Client: The target is a RadC-like DNA repair protein from Novosphingobium: MLSRDFPPLLADMMGPLAREVLLIAYLDTHGHALGHVFLGGEDANAVHGRYRPLIAPALRLGAAGFLLAHNHPSGDPRPSAADIRATHGLQALGRALELEFADHLVVGGRQVTSMRACGLLGGRIERRRRAA

The starting antibody Fv is: VH: EVQLVQSGAEVKKPGESLKISCKGSGYTFTDFYIAWVRQMPGKGLEWMGMIFLESSYSRYSPSFQGQVTISADKSITTAYLQWSSLKASDTAMYYCARSDGGDFETPDYWGQGTLVTVSS VL: DIVMTQTPLSSPVTLGQPASISCRSSQSVVFFDGKNYLSWLQQRPGQPPRLLIYKESNRFSGVPDRFSGSGAGTDFTLKISRVEAEDVGVYYCMQWYQVPPTFGGGTKVEIK

Backbone model:
């Protein structure tokens, strides 16, 4: 289970960085971390279009879900429009593969924004057909 | 032909305010940071802070936090460095420089500099 | 803050001879992509700085191939294989791993 100290730890590690890094944590059914990867440089941009490298470890680890975190070197903790769009795409993909999207955390300086807590995660796409 | 053109030299007295400018051209202004760098007479370079033009979010070196204000006007592709009350120790050359907005690359293009002289 | 230490402070060189400038960072500047975020700038007399080398060893556009960068981790070197008159000036290393970005104290290259 990711601890309550996880967001402050991310701020300490990622907030000072002058470049974007993407963290993906792969979770079991109880929210415990099964593994993680850090992606920097152009690999960090994979969230915007090349989902296989992000999702493939989830399948190999037998993950039930995953969590994203990344930083803004500007110090701005607010998710961008691009961050929101990428998040919604990954939520939809995860849902189709039966992987729960736990959250997307954005680090700006010493601040951490939870997209879940801010109501920025995508709507309930599955209600179209799962209820049938 | 990326260009950063700074406002002209300034001679000021202690306690006066000042706002100097850096106008960018030849590139998509909002894709980049503009950084401000101080060079005191006969000394090296000191990074003061930066602004990401898309978000207008500024970040400062701890040494300059609260000492200056960095801002921008996207409509005229111009960044600013501003003091509310100048000190004699602010006498220096001030450069603006462009950095990659997404990957925070090393400043690749620099302005010509603005000499600020503060004397009583 | 990451401290960047340059040596020597001054490097007088005969035209056509090599010059070598050292820079040490107080900590690693290797990012999660495996690259060293260390750059070299040149400031000719009376001019603004200009970028020479980025990410340790990549020459910026228009920089002559007599300039080369090398190193790993905390120890970095800028070399000028054959110094020309236009190479006179002060050279700075700079890290872009962490905010605030920081510069070395500078190394003056001059013709003796």
């Amino acid at each position: 289970m990711l601890s309550r100290d996880f967001p402050p730890l991310l701020a300490d590690m990622m907030g000072p960085l002058a470049r974007e890094v993407l963290l993906i944590a792969y979770l079991d059914t109880h929210g415990h971390a099964l593994g993680h990867v850090f992606l920097g440089g152009e690999d960090a941009n994979a969230v915007h279009g090349r989902y296989r490298p992000l999702i493939a470890p989830a399948l190999r680890l037998g993950a039930a879900g995953f969590l994203l975190a990344h930083n803004h070197p500007s110090g701005d903790p607010r998710p961008s429009a691009a961050d929101i769009r990428a998040t919604h795409g990954l939520q939809a993909l995860g849902r189709a593969l039966e992987l729960e999207f736990a959250d997307h955390l954005v680090v700006g300086g010493r601040q951490v924004t939870s997209m879940r807590a801010c109501g920025l995660l995508g709507g309930r796409i599955e209600r179209r057909r799962r209820a049938a | 032909e990326v260009q950063l053109v700074q406002s002209g030299a300034e001679v000021k007295k202690p306690g006066e305010s000042l706002k100097i400018s850096c106008k960018g051209s030849g590139y998509t202004f909002t894709d980049f940071y503009i950084a401000w760098v101080r060079q005191m007479p006969g000394k090296g370079l000191e990074w003061m802070g930066m602004i990401f033009l898309e978000s207008s979010y500024s970040r400062y070196s701890p040494s300059f936090q609260g000492q200056v204000t960095i801002s921008a006007d996207k409509s005229i592709t111009t960044a600013y460095l501003q003091w509310s009350s100048l000190k004699a120790s602010d006498t220096a050359m001030y450069y603006c420089a462009r950095s990659d907005g997404g990957d925070f690359e090393t400043p690749d293009y620099w302005g010509q500099g603005t000499l600020v002289t503060v004397s009583s | 803050d990451i401290v960047m230490t340059q040596t020597p402070l001054s490097s007088p060189v005969t035209l056509g001879q090599p010059a070598s400038i050292s820079c040490r960072s107080s900590q690693s500047v290797v990012f999660f992509d495996g690259k060293n975020y260390l750059s070299w700038l040149q400031q000719r007399p009376g001019q603004p700085p200009r970028l020479l080398i980025y990410k340790e060893s990549n020459r910026f556009s228009g920089v002559p191939d007599r300039f080369s960068g090398s190193g790993a981790g905390t120890d970095f070197t800028l070399k000028i294989s054959r110094v020309e008159a236009e190479d006179v000036g002060v050279y700075y290393c700079m890290q872009w791993y962490q905010v605030p970005p920081t510069f070395g104290g500078g190394t003056k290259v001059e013709i003796k």

How does it sit?

Consultant: All structures and outcomes here are computed predictions, not measurements. HC and LC mark the binder's heavy and light chains, each numbered sequentially; unprefixed residues are the target's.

The LC loops cover P16 to V21 and reach F38, while HC Y33, HC Y57 and HC R59 hold the loop from P73 to P77. R19 forms salt bridges with HC D103 and HC E105, but also lies near the positive LC K55. This design is our first reference.

Client: How does HC R59E + HC F104Y rank against it?

Consultant: Far below the reference in predicted binding. HC R59 hydrogen-bonds to the backbone of G15 and P73, which glutamate probably cannot reproduce, and HC F104 rests against A18 and P73. The variant cannot be placed reliably, and neither change can be singled out.

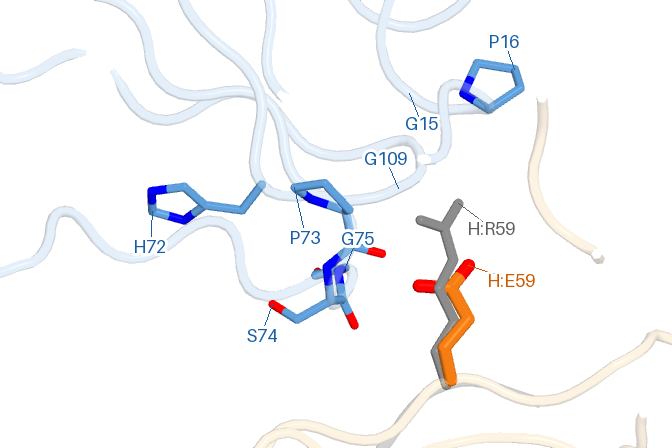
HC R59E overlaid on the reference pose near G15 and P73, with the old side chain gray, the new orange and target residues blue. Only one of the repeated predictions is pictured each time, with dashes for its possible hydrogen bonds; the text follows the consensus of the predictions, so the two can differ.

Client: Does HC D103Y + LC Y97M improve binding?

Consultant: No, predicted binding is on a par, so the reference stays. HC Y103 trades the bonds to R19 for a hydrogen bond and packing with N45, possibly a compensation. LC M97 loses L17 but keeps the backbone hydrogen bond to A18.

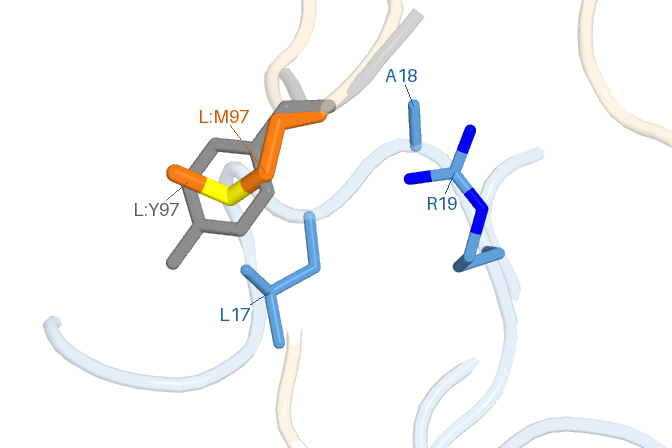
LC Y97M beside L17, A18 and R19.

Client: Does HC Y57K + LC F31R raise, lower or preserve binding?

Consultant: It lowers predicted binding sharply. In the reference, HC Y57 lies along S74 to P77, and LC F31 covers L17 and R19 to V21. No dependable pose emerges, but replacing both rings with positive charges, one near R19, plausibly costs packing and adds repulsion.

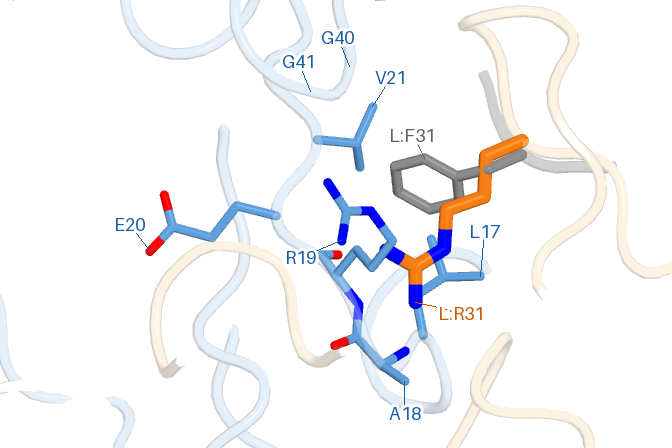
LC F31R overlaid on the reference pose near L17, R19 and V21.

Client: Where does HC Y33L + LC F31W rank?

Consultant: Below the reference, by prediction. HC L33 loses the tyrosine's packing and hydrogen bond with S74, and the bulkier LC W31 misses V21. The HC E105 salt bridge also goes, and new HC F52 contacts with P73 and S74 apparently fail to compensate.

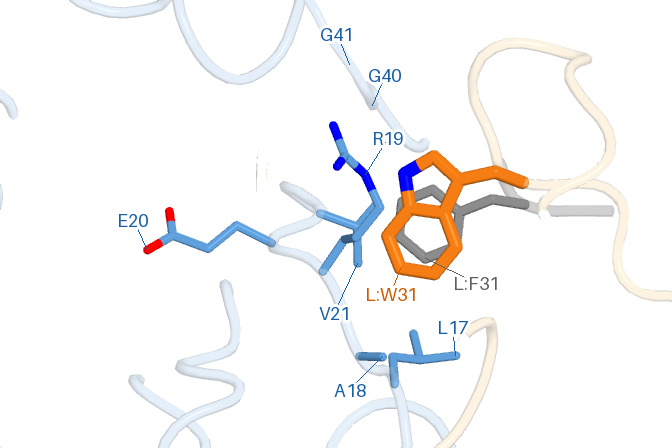
LC F31W beside L17, R19, E20 and V21.

Client: Is binding better with LC F32Y + LC Y37D?

Consultant: Yes, predicted binding improves, and this becomes the reference. LC D37 replaces a hydrogen bond to R19 with a salt bridge, LC D33 gains one too, and HC M50 meets P73. LC Y32 keeps the contacts with L17, V21 and F38. Charge pairing is a likely explanation, though the trial does not separate the changes.

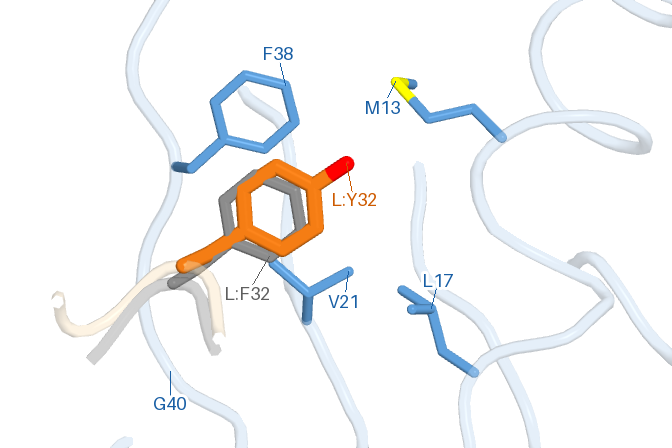
LC F32Y beside L17, V21 and F38.

Client: What does HC S55D + HC G102R do to binding?

Consultant: It is predicted to lower it. Both original residues only graze the target. HC D55 gains a hydrogen bond to S74 but presses against D76, where like charges may repel. HC R102 merely brushes E20, N45 and H48.

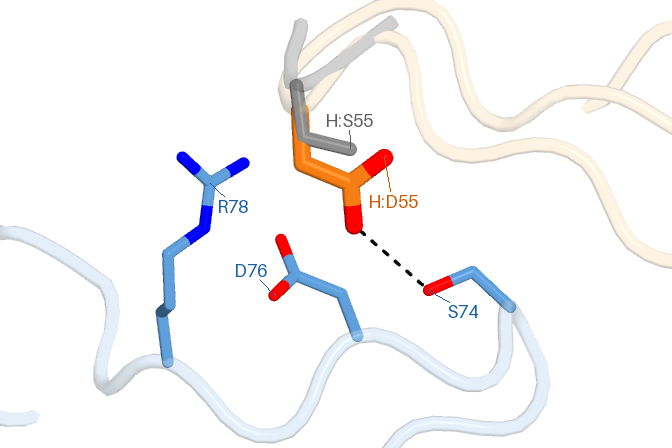
HC S55D beside S74, D76 and R78.

Client: How does LC Y32F + LC V99Y rank?

Consultant: Far below the reference in the predictions. LC F32 keeps its contacts and adds M13. LC Y99 retains the backbone hydrogen bond with P16 but loses valine's packing against A18, and HC Y33 loses its bond to S74. The larger side chain may fit poorly in this setting.

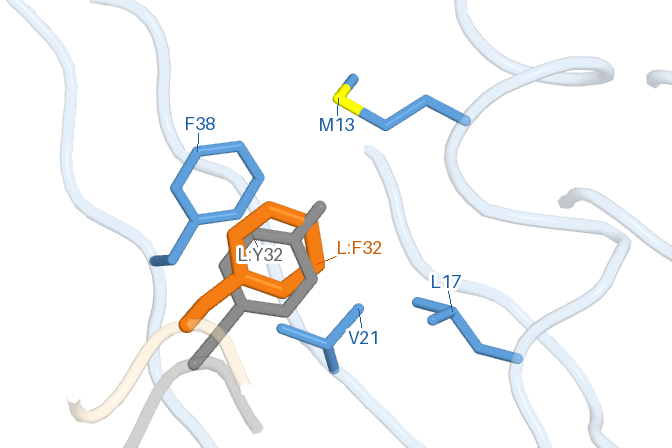
LC Y32F beside M13, L17, V21 and F38.

Client: Does HC F52D + LC V99Y improve binding?

Consultant: No, modelled binding declines. HC D52 makes firmer contact with S74, but HC Y57 loses its packing there and HC Y33 its hydrogen bond. LC Y99 again gives up A18. The repeated losses suggest, without proving, that the shared change is responsible.

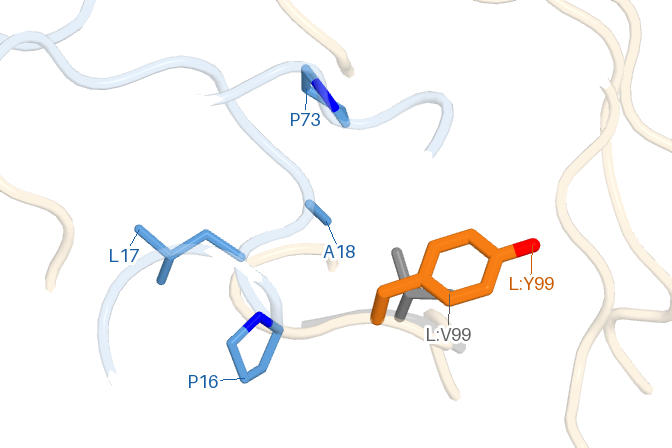
LC V99Y beside P16, L17, A18 and P73.

Client: Does LC F31N + LC K55G raise, lower or preserve binding?

Consultant: It lowers expected binding greatly, leaving no trustworthy pose. Removing LC K55 should ease repulsion with R19, but losing the LC F31 ring against L17, R19 and G40 may outweigh that. Glycine could also loosen its own loop.

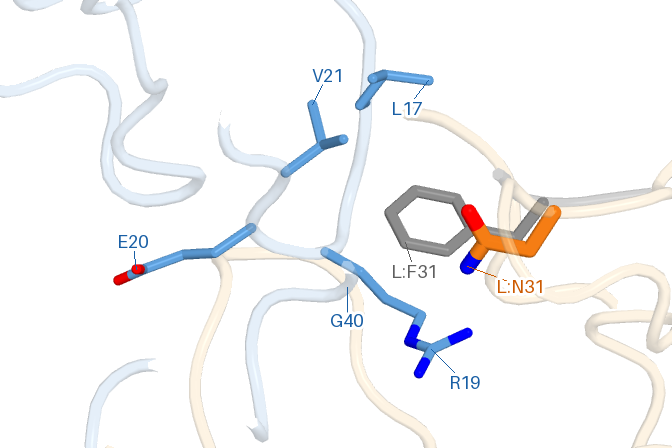
LC F31N overlaid on the reference pose near L17, R19 and G40.

Client: Where does HC G102Q + LC D33E stand?

Consultant: Far below the reference, as computed. HC Q102 skims N45, where glycine skims R19. LC E33 keeps its charge yet loses the R19 salt bridge, suggesting that length matters. Nearby, LC F31 exchanges R19 for F38, and LC Y32 loses L17 and V21.

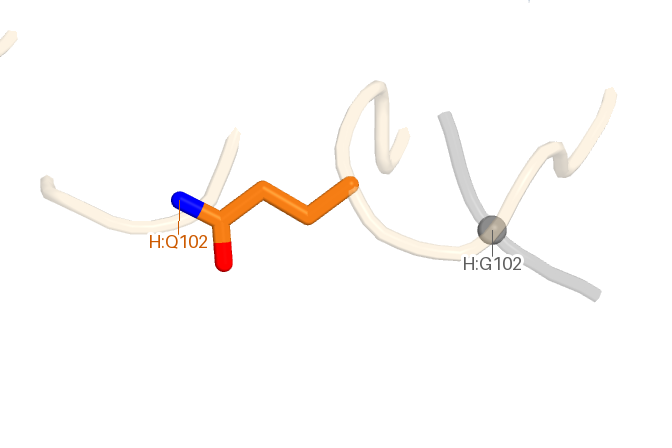
HC G102Q with the earlier binder overlaid on the new pose and no target residue near enough to draw.

Client: Is binding improved by LC V99Y + LC P101L?

Consultant: Yes, it is predicted to improve, and both changes carry forward. LC Y99 keeps valine's contacts with P16 and A18, adds L17 and P73, and hydrogen-bonds to the P73 backbone. LC L101 only brushes A18, so replacing proline may help indirectly, letting the loop seat the tyrosine. HC F52 now meets P73 and S74, while HC Y33 and HC M50 lose their contacts there.

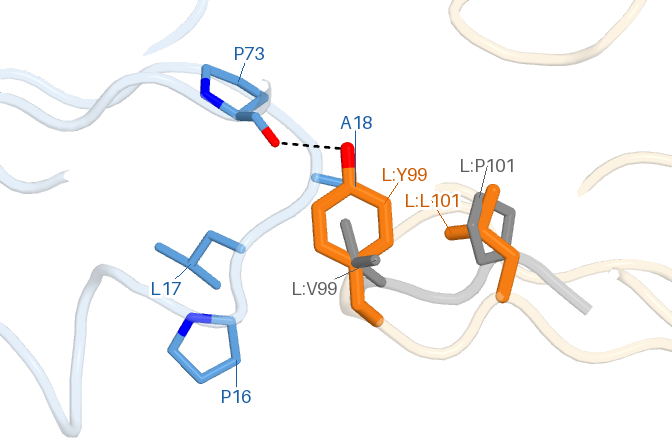
LC V99Y + LC P101L beside P16, L17, A18 and P73.

Client: What is the effect of LC Y32F + LC Y99N?

Consultant: It lowers predicted binding. LC F32 still touches V21 and F38, but LC N99 keeps only the backbone bond to P16, losing L17, A18 and P73. HC Y33 regains S74 as HC F52 withdraws, and the HC E105 salt bridge goes. Losing the ring seems the likelier cause.

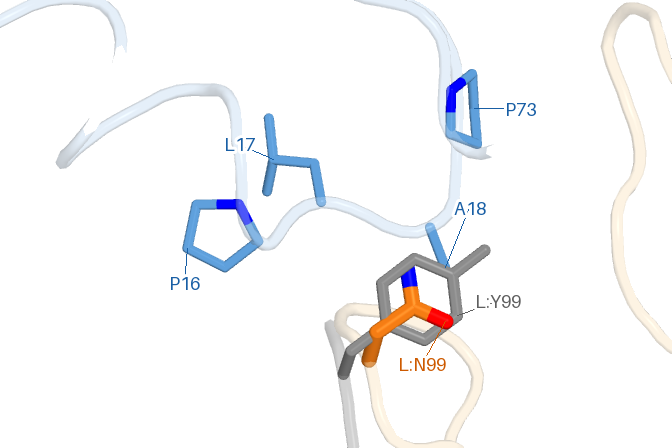
LC Y99N beside P16, L17, A18 and P73.

Client: How does LC F31G + LC Y32P rank?

Consultant: Far below the reference, with a different predicted pose. LC G31 just reaches R85, while LC P32 meets V47, H48, A82 and A86. The two rings probably help anchor the binder over L17, V21 and F38.

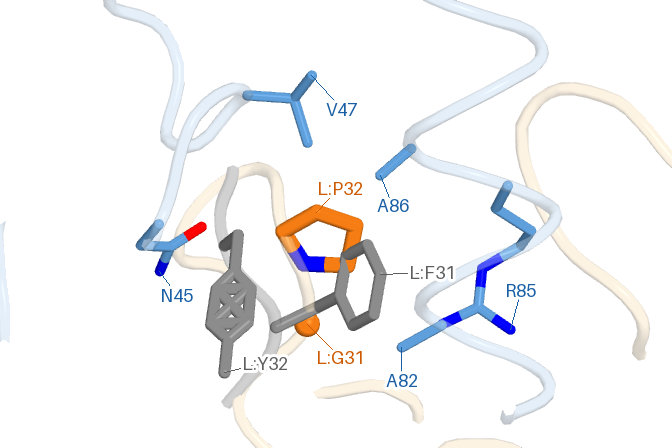
LC F31G + LC Y32P near V47, A82, R85 and A86, with the earlier binder overlaid on the new pose.

Client: Does HC F52D + HC E105A improve binding?

Consultant: Yes, modelled binding improves, making this the reference. HC A105 gives up a salt bridge to R19 and settles against A18; with other acidic residues around R19, that bridge may be dispensable. HC D52 keeps S74 but releases P73, while HC Y33 contacts both and recovers its hydrogen bond. HC F52D also appears in a lower-ranked variant, so it cannot take the credit alone.

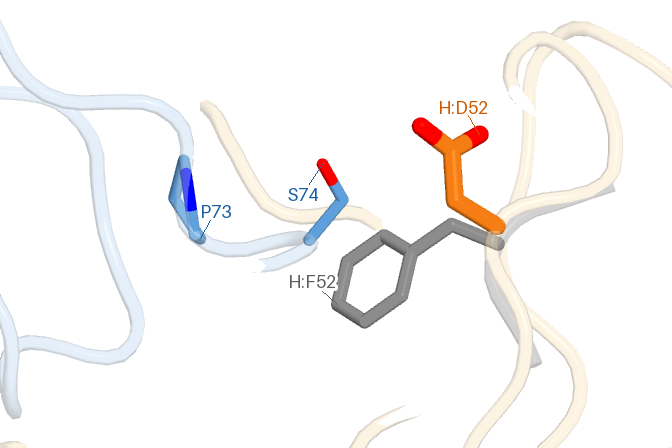
HC F52D beside P73 and S74.

Client: Which design is best overall?

Consultant: The one carrying HC F52D + HC E105A + LC F32Y + LC Y37D + LC V99Y + LC P101L. It is predicted to bind far better than the start, with a confidently modelled interface: VH: EVQLVQSGAEVKKPGESLKISCKGSGYTFTDFYIAWVRQMPGKGLEWMGMIDLESSYSRYSPSFQGQVTISADKSITTAYLQWSSLKASDTAMYYCARSDGGDFATPDYWGQGTLVTVSS VL: DIVMTQTPLSSPVTLGQPASISCRSSQSVVFYDGKNDLSWLQQRPGQPPRLLIYKESNRFSGVPDRFSGSGAGTDFTLKISRVEAEDVGVYYCMQWYQYPLTFGGGTKVEIK

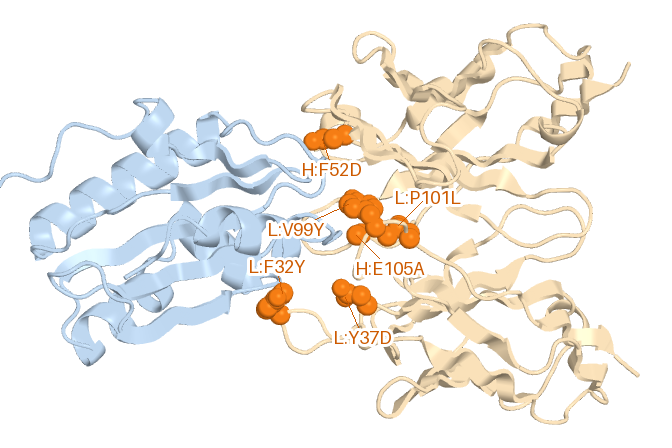
The final complex, with the target pale blue, the binder pale orange and side chains differing from the start as orange spheres.

Client: What does this target want from a binder?

Consultant: The predictions favor aspartates around R19, at LC 33, LC 37 and HC 103, although the last can be traded for other contacts. They favor aromatic rings at LC 31 and LC 32 over L17, V21 and F38, and tyrosine at LC 99 spanning A18 and P73 when accompanied by LC L101. The P73 to P77 loop suits the packing and backbone hydrogen bonds supplied between HC Y33, HC Y57 and HC R59, and HC D52 with HC A105 is favored as a pair.

They argue against removing those rings, lengthening LC D33, reversing the charge of HC R59 or placing an acid beside D76. Because every trial pairs two changes, these preferences for single positions remain inferences.